User: The target is a Streptomyces SMI1/KNR4 family protein: MALSHGLASLLGRPQVNGDVDQDWEEFERSVGMSLPEDYKEFISAYGPCCLNDNLLLFHPRGETGDQGLNLGEFLEDVADVYECLKEEDPDEYPYLIYPERGGFFPVGRTSSGNHLFLRPPQPDVESWGIVIHIGEWEFLDMSFTEFLSLGLSGELFVPLFDGEPTFEVVGSVVDS

The starting design is a 72-residue minibinder: SRLRFIAMRISFNYYRILVTAVMAGEDVEEPLERYREELLAVLPPEEAEEIYEAMEEEIRALVRARRRRRRR

Predicted complex (target, then binder):
Amino acid sequence: MALSHGLASLLGRPQVNGDVDQDWEEFERSVGMSLPEDYKEFISAYGPCCLNDNLLLFHPRGETGDQGLNLGEFLEDVADVYECLKEEDPDEYPYLIYPERGGFFPVGRTSSGNHLFLRPPQPDVESWGIVIHIGEWEFLDMSFTEFLSLGLSGELFVPLFDGEPTFEVVGSVVDS
Amino acid sequence: SRLRFIAMRISFNYYRILVTAVMAGEDVEEPLERYREELLAVLPPEEAEEIYEAMEEEIRALVRARRRRRRR
């Protein structure tokens, strides 16, 4: 499915243009969940990347280790952190986080420690949403690519998207 | 910019180093100081200190949570 014309005008045309099924089928099987199509299409098209010199986004076939942005490794790191924080302070961390079923799915991190999540559908909310943890929990009822479009254009005021839109591939996509 | 991109890479690398240290019950002071020094090498001091302080706050909260968990 083609990406929004708005994102290409903000970030330029994608250069990686990975195949979504090839990038995501094994990953989704391993984590036991299906992710939103627009998110998968964006990550496959643009690759593991940094937006606005601040927001890192991870790819299921990104390099592992300190040179790359592998999504599986990121998920494990975030899961460990939030498990620890939830046990100590459940009132401040009242939400389920991956790998808990229905938990927020981590997709990004900023240099200043903001975490970006996808919120899975809930019984009373049928669509995926956005969650940002920036000292407090913020919830946005929009898709991943809507969030990027509004944030990069400046229409949505969050710290993640200060300044002019920029895009840079980080590391590489590793052949499986 | 190139320097801000490099600072981003430094920040993520140290996030992983520091989280690993906390989970292993290891001291975080030495790697926090190295992180601060590496940021100062690529960013203006005011900007570097702002980014450093955000990381320090996050890691120290995690250290406190980890210590409380062990006492239980």
């Amino acid at each position: 499915m083609a990406l929004s014309h708005g994102l290409a005008s903000l970030l330029g045309r994608p250069q990686v243009n990975g195949d979504v099924d090839q990038d995501w089928e094994e990953f989704e099987r391993s984590v036991g969940m299906s992710l939103p199509e627009d998110y998968k299409e964006f990550i496959s098209a643009y690759g593991p990347c940094c937006l606005n010199d601040n927001l890192l986004l991870f790819h299921p076939r990104g390099e592992t280790g300190d040179q790359g942005l592998n999504l599986g490794e990121f998920l494990e790191d975030v899961a460990d952190v939030y498990e620890c924080l939830k046990e100590e302070d459940p009132d401040e961390y009242p939400y389920l986080i991956y790998p808990e079923r229905g938990g927020f799915f981590p997709v990004g991190r900023t240099s200043s420690g903001n975490h970006l999540f996808l919120r899975p559908p809930q019984p009373d909310v049928e669509s995926w949403g956005i969650v940002i943890h920036i000292g407090e929990w913020e919830f946005l009822d929009m898709s991943f690519t809507e969030f990027l479009s509004l944030g990069l254009s400046g229409e949505l005021f969050v710290p993640l998207f200060d300044g002019e839109p920029t895009f840079e591939v980080v590391g590489s996509v590793v052949d499986s | 910019s190139r320097l801000r991109f490099i600072a981003m890479r430094i920040s993520f690398n140290y996030y992983r180093i520091l989280v690993t240290a906390v989970m292993a019950g290891e001291d975080v002071e030495e790697p926090l100081e190295r992180y601060r020094e590496e940021l100062l090498a690529v960013l203006p001091p005011e900007e570097a200190e702002e980014i450093y302080e955000a990381m320090e706050e996050e890691i120290r909260a995690l250290v406190r949570a980890r210590r409380r968990r062990r006492r239980r």

Where do they meet?

Advisor: The binder's first helix crosses a hydrophobic patch formed by the target's Leu56, Phe58 and Leu69, and reaches its acidic Glu73 and Asp77. The binder's third helix meets the target's Arg109 and a helical stretch from Val81 to Glu87. Structures and outcomes here are all computed, with each verdict resting on a predicted interface score rather than an experiment. Each candidate adds mutations to the template, the best binder so far, and is compared with it.

User: What do N13E and E33R do?

Advisor: This candidate is predicted to bind better and becomes the template. On the first helix, Glu13 brushes the target's Asp66 and Gln67, where Asn13 only grazed Asp66. Position 33, on the second helix, has no lasting contact before or after. The binder's Arg16 also settles against the target's Glu73, but these small shifts don't clearly explain the gain.

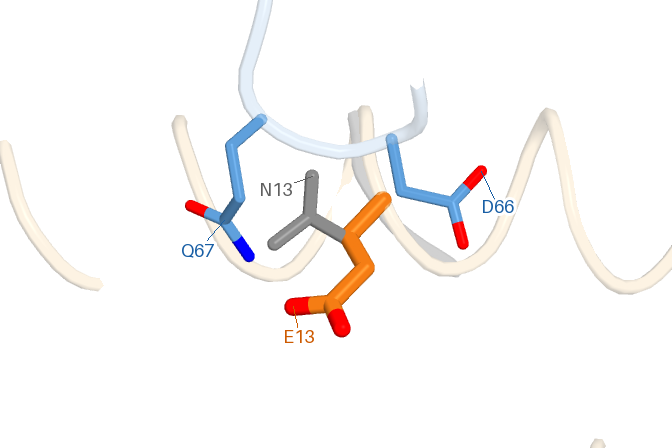
N13E beside the target's Asp66 and Gln67, with the old side chain gray, the new one orange and target residues blue. Each close-up shows one of several predicted models, with close polar atoms joined by dashes; the description keeps to bonds found in a majority of the models.

User: What about L3A, F12Y and E58M?

Advisor: The candidate scores far below the template. Tyr12 hydrogen-bonds to the target's Gly68 backbone but loses Phe12's contacts with Phe58, Phe74 and Arg109. On the third helix, Met58 gives up the glutamate's salt bridge to the target's Arg109. Position 3 stays off the interface, so either of the other mutations is a likelier cause.

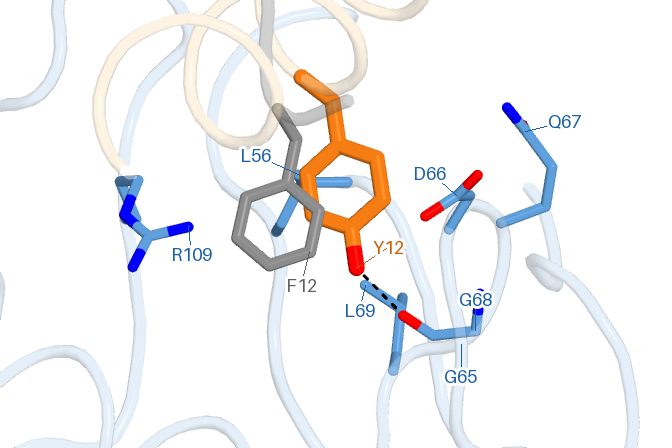
F12Y near the target's Leu56, Gly68 and Leu69.

User: And M8A, F12Y and V63A?

Advisor: This one is superior by the score, and all three mutations join the template. Tyr12 now keeps the target's Leu56, Phe58, Leu69 and Phe74. Ala8 only skims the surface around the target's Asn54 and Ser111 that Met8 filled, and position 63 makes no contact. The binder's Arg16 gains a salt bridge to the target's Asp66. A smaller residue 8 may let the tyrosine seat differently, though no mutation is isolated.

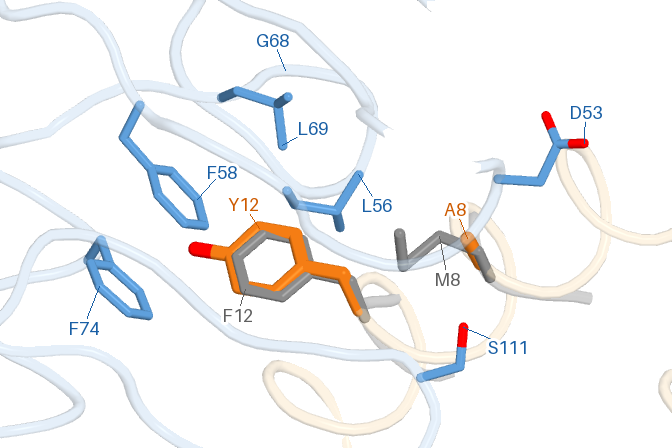
F12Y and M8A near the target's Leu56, Phe58, Phe74 and Ser111.

User: How do Y15E and R16L fare?

Advisor: Predicted binding is much weaker. Glu15 adds a salt bridge to the target's Arg109, which Tyr15 rested against. Leu16, however, merely touches the target's Asp77, whereas arginine paired with Asp66, Glu73 and Asp77 and hydrogen-bonded to the Gly65 backbone. The binder shifts, plausibly because leucine leaves that acidic cluster without a partner.

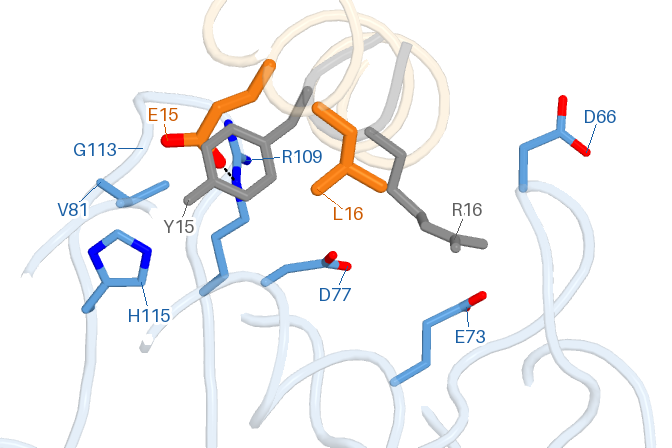
R16L and Y15E near the target's Asp66, Glu73, Asp77 and Arg109.

User: What happens with R16F and R68K?

Advisor: The result is a far poorer predicted binder, with no reliable placement from which to read contacts. Lysine keeps the charge that the binder's Arg68 offered the target's Glu88. Phenylalanine cannot replace Arg16's salt bridges, making it the likelier culprit.

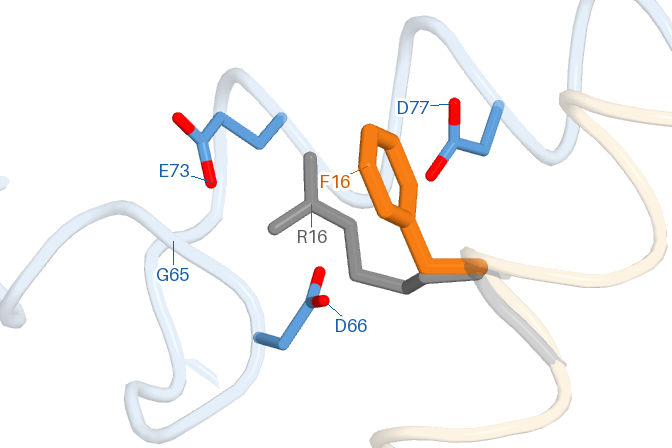
R16F, overlaid on the template's pose, near the target's Gly65, Asp66, Glu73 and Asp77.

User: What about Y12F, E13F and Y15W?

Advisor: The score is about level, so the template stays. Phe12 touches the same hydrophobic residues as tyrosine, suggesting the hydroxyl is dispensable. Phe13 removes a negative charge beside the target's Asp66, and Trp15 reaches beyond the target's Arg109 to Phe74 and Asp77. Losing the binder's Ser11 hydrogen bond and one Arg16 salt bridge may offset any benefit.

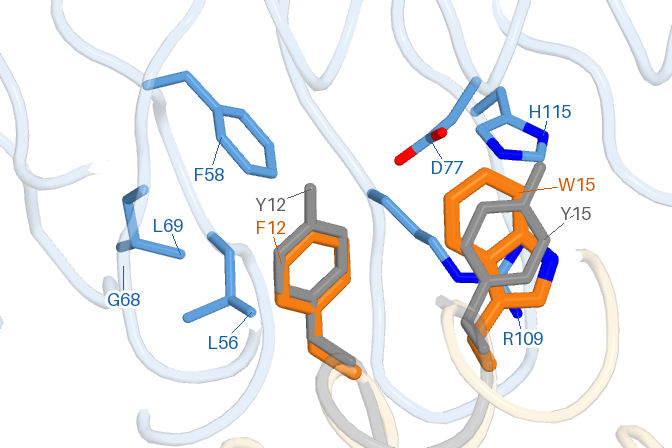
Y12F and Y15W near the target's Leu56, Phe58, Asp77 and Arg109.

User: And A8D with Y12R?

Advisor: They make the candidate far inferior by the score. The binder moves: Arg12 abandons the hydrophobic patch for the target's Asp89, and Asp8 loses even alanine's light contacts. The binder's N-terminal links to the target's Asp53 and Glu168 also go. Charges probably suit this largely nonpolar surface poorly.

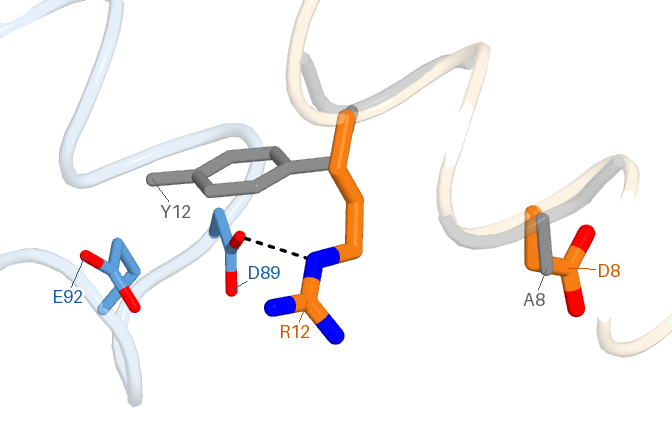
Y12R and A8D, with the template overlaid on the new pose, and the target's Asp89 and Glu92.

User: What comes of E13R, Y15F and A61R?

Advisor: Predicted binding is essentially unchanged. Arg13 lies against the target's Asp66 without forming a salt bridge. Phe15 retains the target's Arg109 and adds Val81. Arg61 leans on the target's Leu85, which alanine hardly reached, and hydrogen-bonds to Tyr93. The extra contacts bring no net gain, and the template stands.

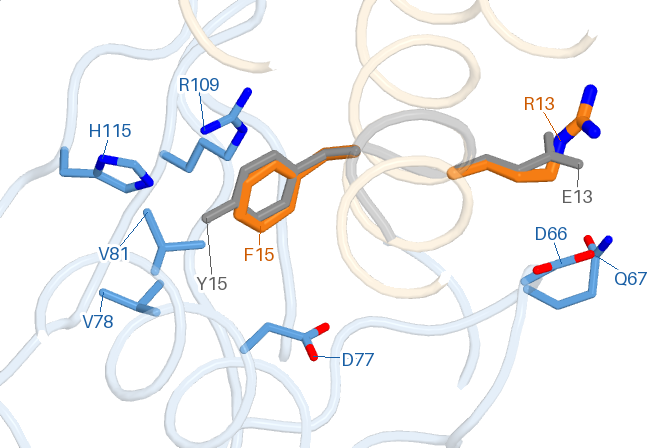
Y15F and E13R near the target's Asp66, Val81 and Arg109.

User: How about R4F, Y15W and R68M?

Advisor: The candidate scores about the same and is not kept. Trp15 again spreads beyond the target's Arg109, to Phe74, Asp77 and Val78. Phe4 has less contact with the target's Asp53 than arginine did, and Met68 touches the target's Glu88 without the former salt bridge. Neither arginine seems essential.

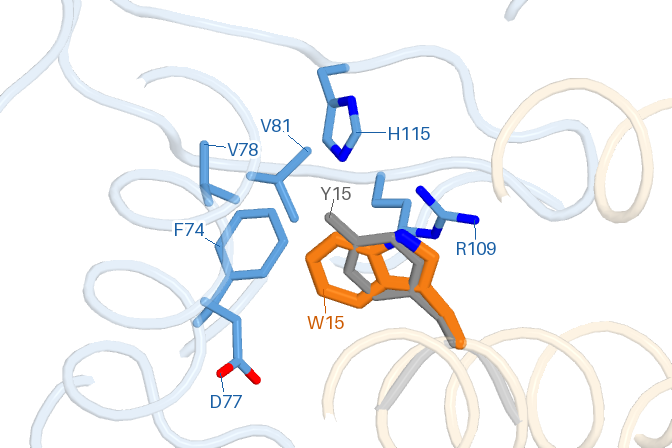
Y15W near the target's Phe74, Asp77, Val78 and Arg109.

User: What do Y12V and L62F do?

Advisor: The score barely moves, leaving the template in place. Val12 holds the target's Leu56 and Phe58 but falls short of Leu69 and Phe74. Phe62 keeps leucine's contacts with the target's Val81 and Cys84, trading Leu85 for Asp80. A smaller hydrophobic residue appears workable at 12, at least in this pairing.

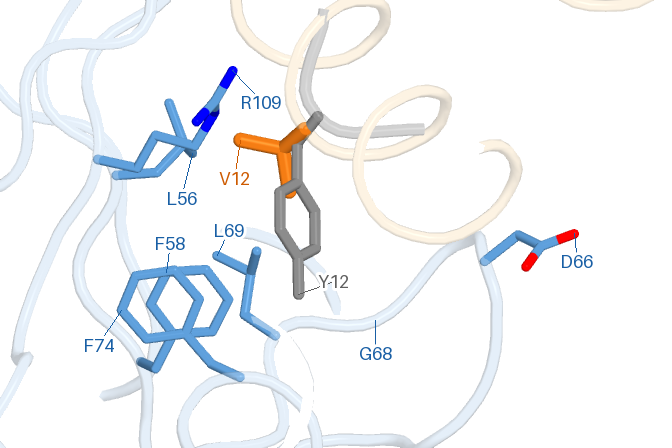
Y12V near the target's Leu56, Phe58, Leu69 and Phe74.

User: And R9N, M23E and R68L?

Advisor: This candidate is predicted to bind much more weakly. Asn9 loses arginine's hydrogen bond to the target's Gln67 backbone. Glu23 puts a negative charge beside the target's Asp80, where methionine lay against Asp80 and Val81. Leu68 leaves the target's Glu88, but that salt bridge was expendable earlier, so the first two mutations are more suspect.

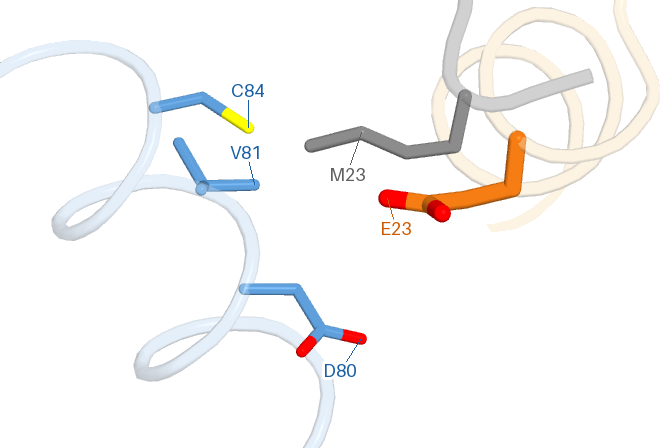
M23E near the target's Asp80, Val81 and Cys84.

User: What about E13R, E58R and A65S?

Advisor: Together they score far below the template. Arg58 hydrogen-bonds to the backbone of the target's Ser112 and Gly113, but the salt bridge to Arg109 is gone. Ser65 adds a hydrogen bond to the target's Cys84 backbone while losing alanine's contact with Glu88. Arg13, which only grazes the target's Asp66, was tolerated before, so I suspect the charge reversal at 58.

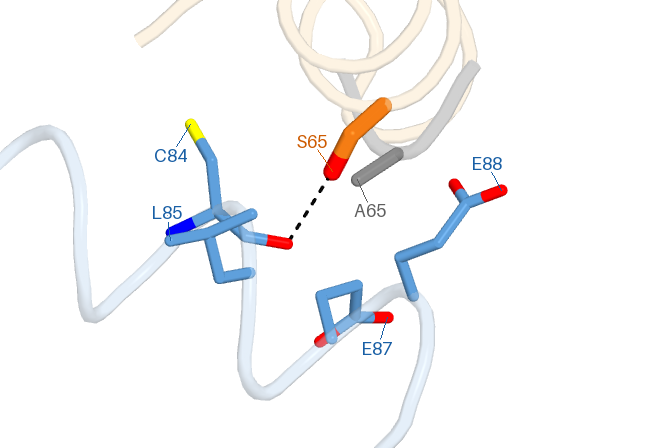
A65S near the target's Cys84 and Glu88.

User: How do F5H, R9H and A65Y turn out?

Advisor: Predicted binding is much worse. His5 keeps the target's Cys50 and Glu168 but loses Phe5's contacts with Asp53 and Val170. His9 preserves arginine's bond to the target's Gln67 backbone, and Tyr65 keeps the target's Glu88 but leaves Cys84. The binder's Ser1 and Arg2 lose their polar links too, so a loosened N-terminus may contribute.

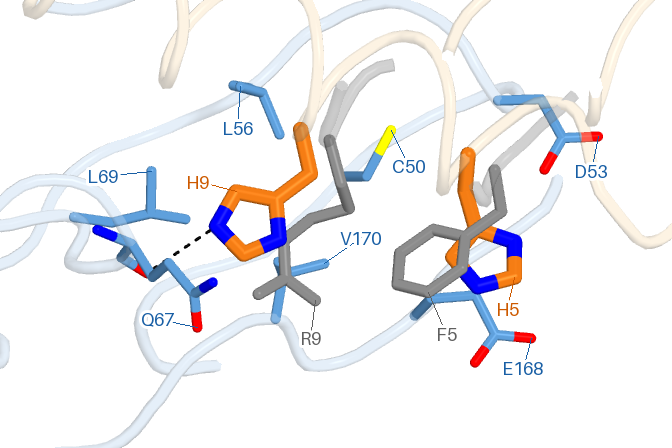
F5H and R9H near the target's Cys50, Gln67, Glu168 and Val170.

User: And Y12R with M23A?

Advisor: The pair gives a much poorer predicted binder. Arg12 stays on the hydrophobic patch this time, minus the target's Phe74, and bonds to its Gly68 backbone and Asp77. Ala23 no longer reaches the target's Asp80 or Val81. The new polar bonds apparently fail to repay the lost packing and the cost of placing a charge among nonpolar residues.

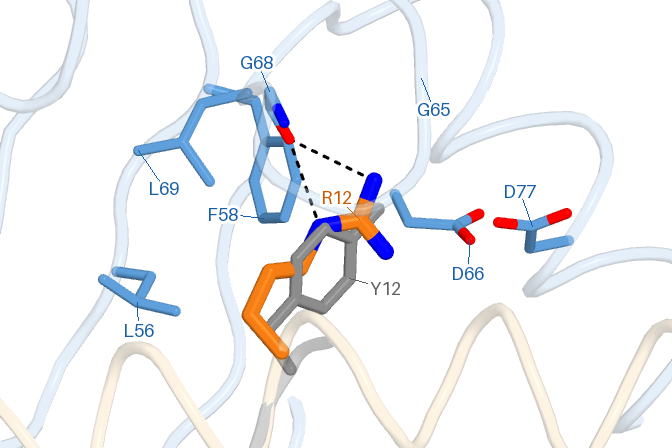
Y12R near the target's Leu56, Phe58, Gly68 and Asp77.

User: What happens with R4S, E58W and R69V?

Advisor: The candidate is far inferior by the score and has no dependable pose. It removes the binder's Glu58, which paired with the target's Arg109, and its Arg69, which paired with Glu83 and Glu87. Arg4, which touched the target's Asp53, goes too. Lost charge pairing is a plausible cause, but the mutations can't be separated.

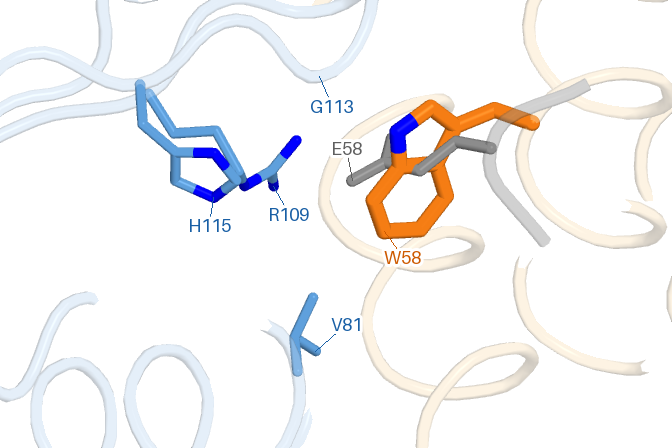
E58W near the target's Val81 and Arg109.

User: What about R4Q, A8V and E58Y?

Advisor: They put the score far below the template's. Gln4 keeps the contact with the target's Asp53, and Val8 fills more of the surface that alanine skimmed. Tyr58 lies against the target's Val81 and Leu85 instead of pairing with Arg109. Once again, other contacts do not seem to replace that salt bridge.

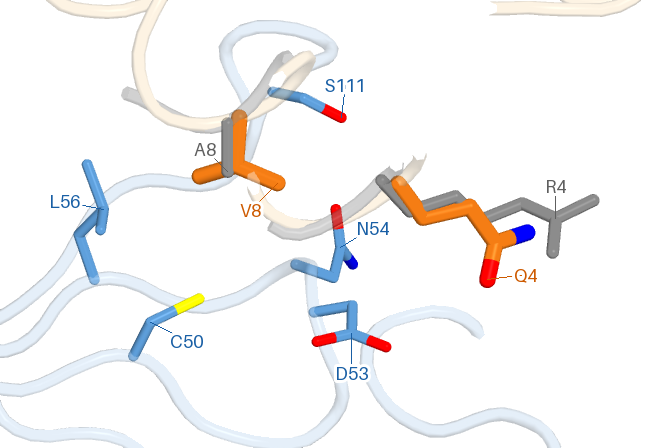
A8V and R4Q near the target's Asp53, Asn54, Leu56 and Ser111.

User: And A8S, Y12W and E58M?

Advisor: The prediction is for much weaker binding, and the binder's position is too uncertain to assign contacts. Serine adds polarity at 8, and tryptophan may crowd the hydrophobic patch. Since Met58 also removes the partner of the target's Arg109, neither can be judged alone.

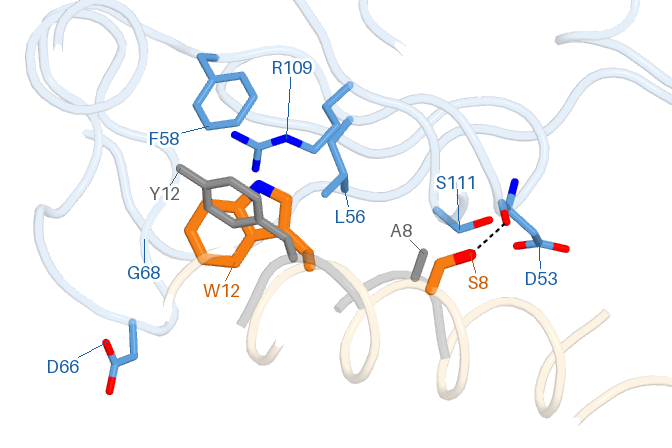
Y12W and A8S near the target's Leu56, Phe58 and Ser111.

User: What do Y15Q and R66F do?

Advisor: This candidate is predicted to bind far worse, with no trustworthy pose. The binder loses the ring that lay against the target's Arg109 and the arginine that touched its Cys84. Aromatic replacements at 15 were tolerated, so the missing ring may matter, though Phe66 could also be responsible.

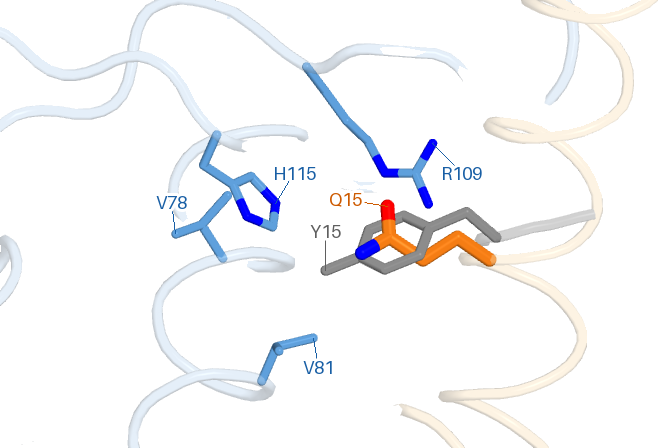
Y15Q near the target's Val78, Val81 and Arg109.

User: Which design is best overall, and what does this target want?

Advisor: The best is the template carrying M8A, F12Y, N13E, E33R and V63A: SRLRFIAARISYEYYRILVTAVMAGEDVEEPLRRYREELLAVLPPEEAEEIYEAMEEEIRALARARRRRRRR

It scores far above the starting design, and its predicted interface is confident.

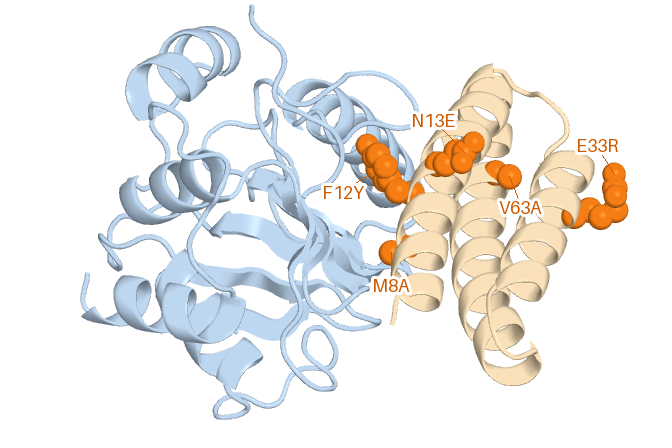
The final complex, with the target pale blue, the binder pale orange and side chains that differ from the start as orange spheres.

The predictions favor a hydrophobic residue at binder position 12 against the target's Leu56 and Phe58: tyrosine, phenylalanine or, in one pairing, valine. They favor Arg16 facing the target's Asp66, Glu73 and Asp77, and both Glu58 and an aromatic residue at 15 beside its Arg109. Every candidate that replaces the binder's Arg16 or Glu58 scores far lower, although always alongside other mutations.

With less certainty, they favor keeping the binder's Phe5 and Arg9 near the target's Val170, alanine at 8 and 65, and hydrophobic residues at 23 and 62 along the target's Asp80 to Leu85 stretch. Binder positions 4, 13, 61 and 68 appear more forgiving. The predictions argue against putting charge on the hydrophobic patch, placing an acid beside the target's Asp80, or trading the central salt bridges for extra bulk.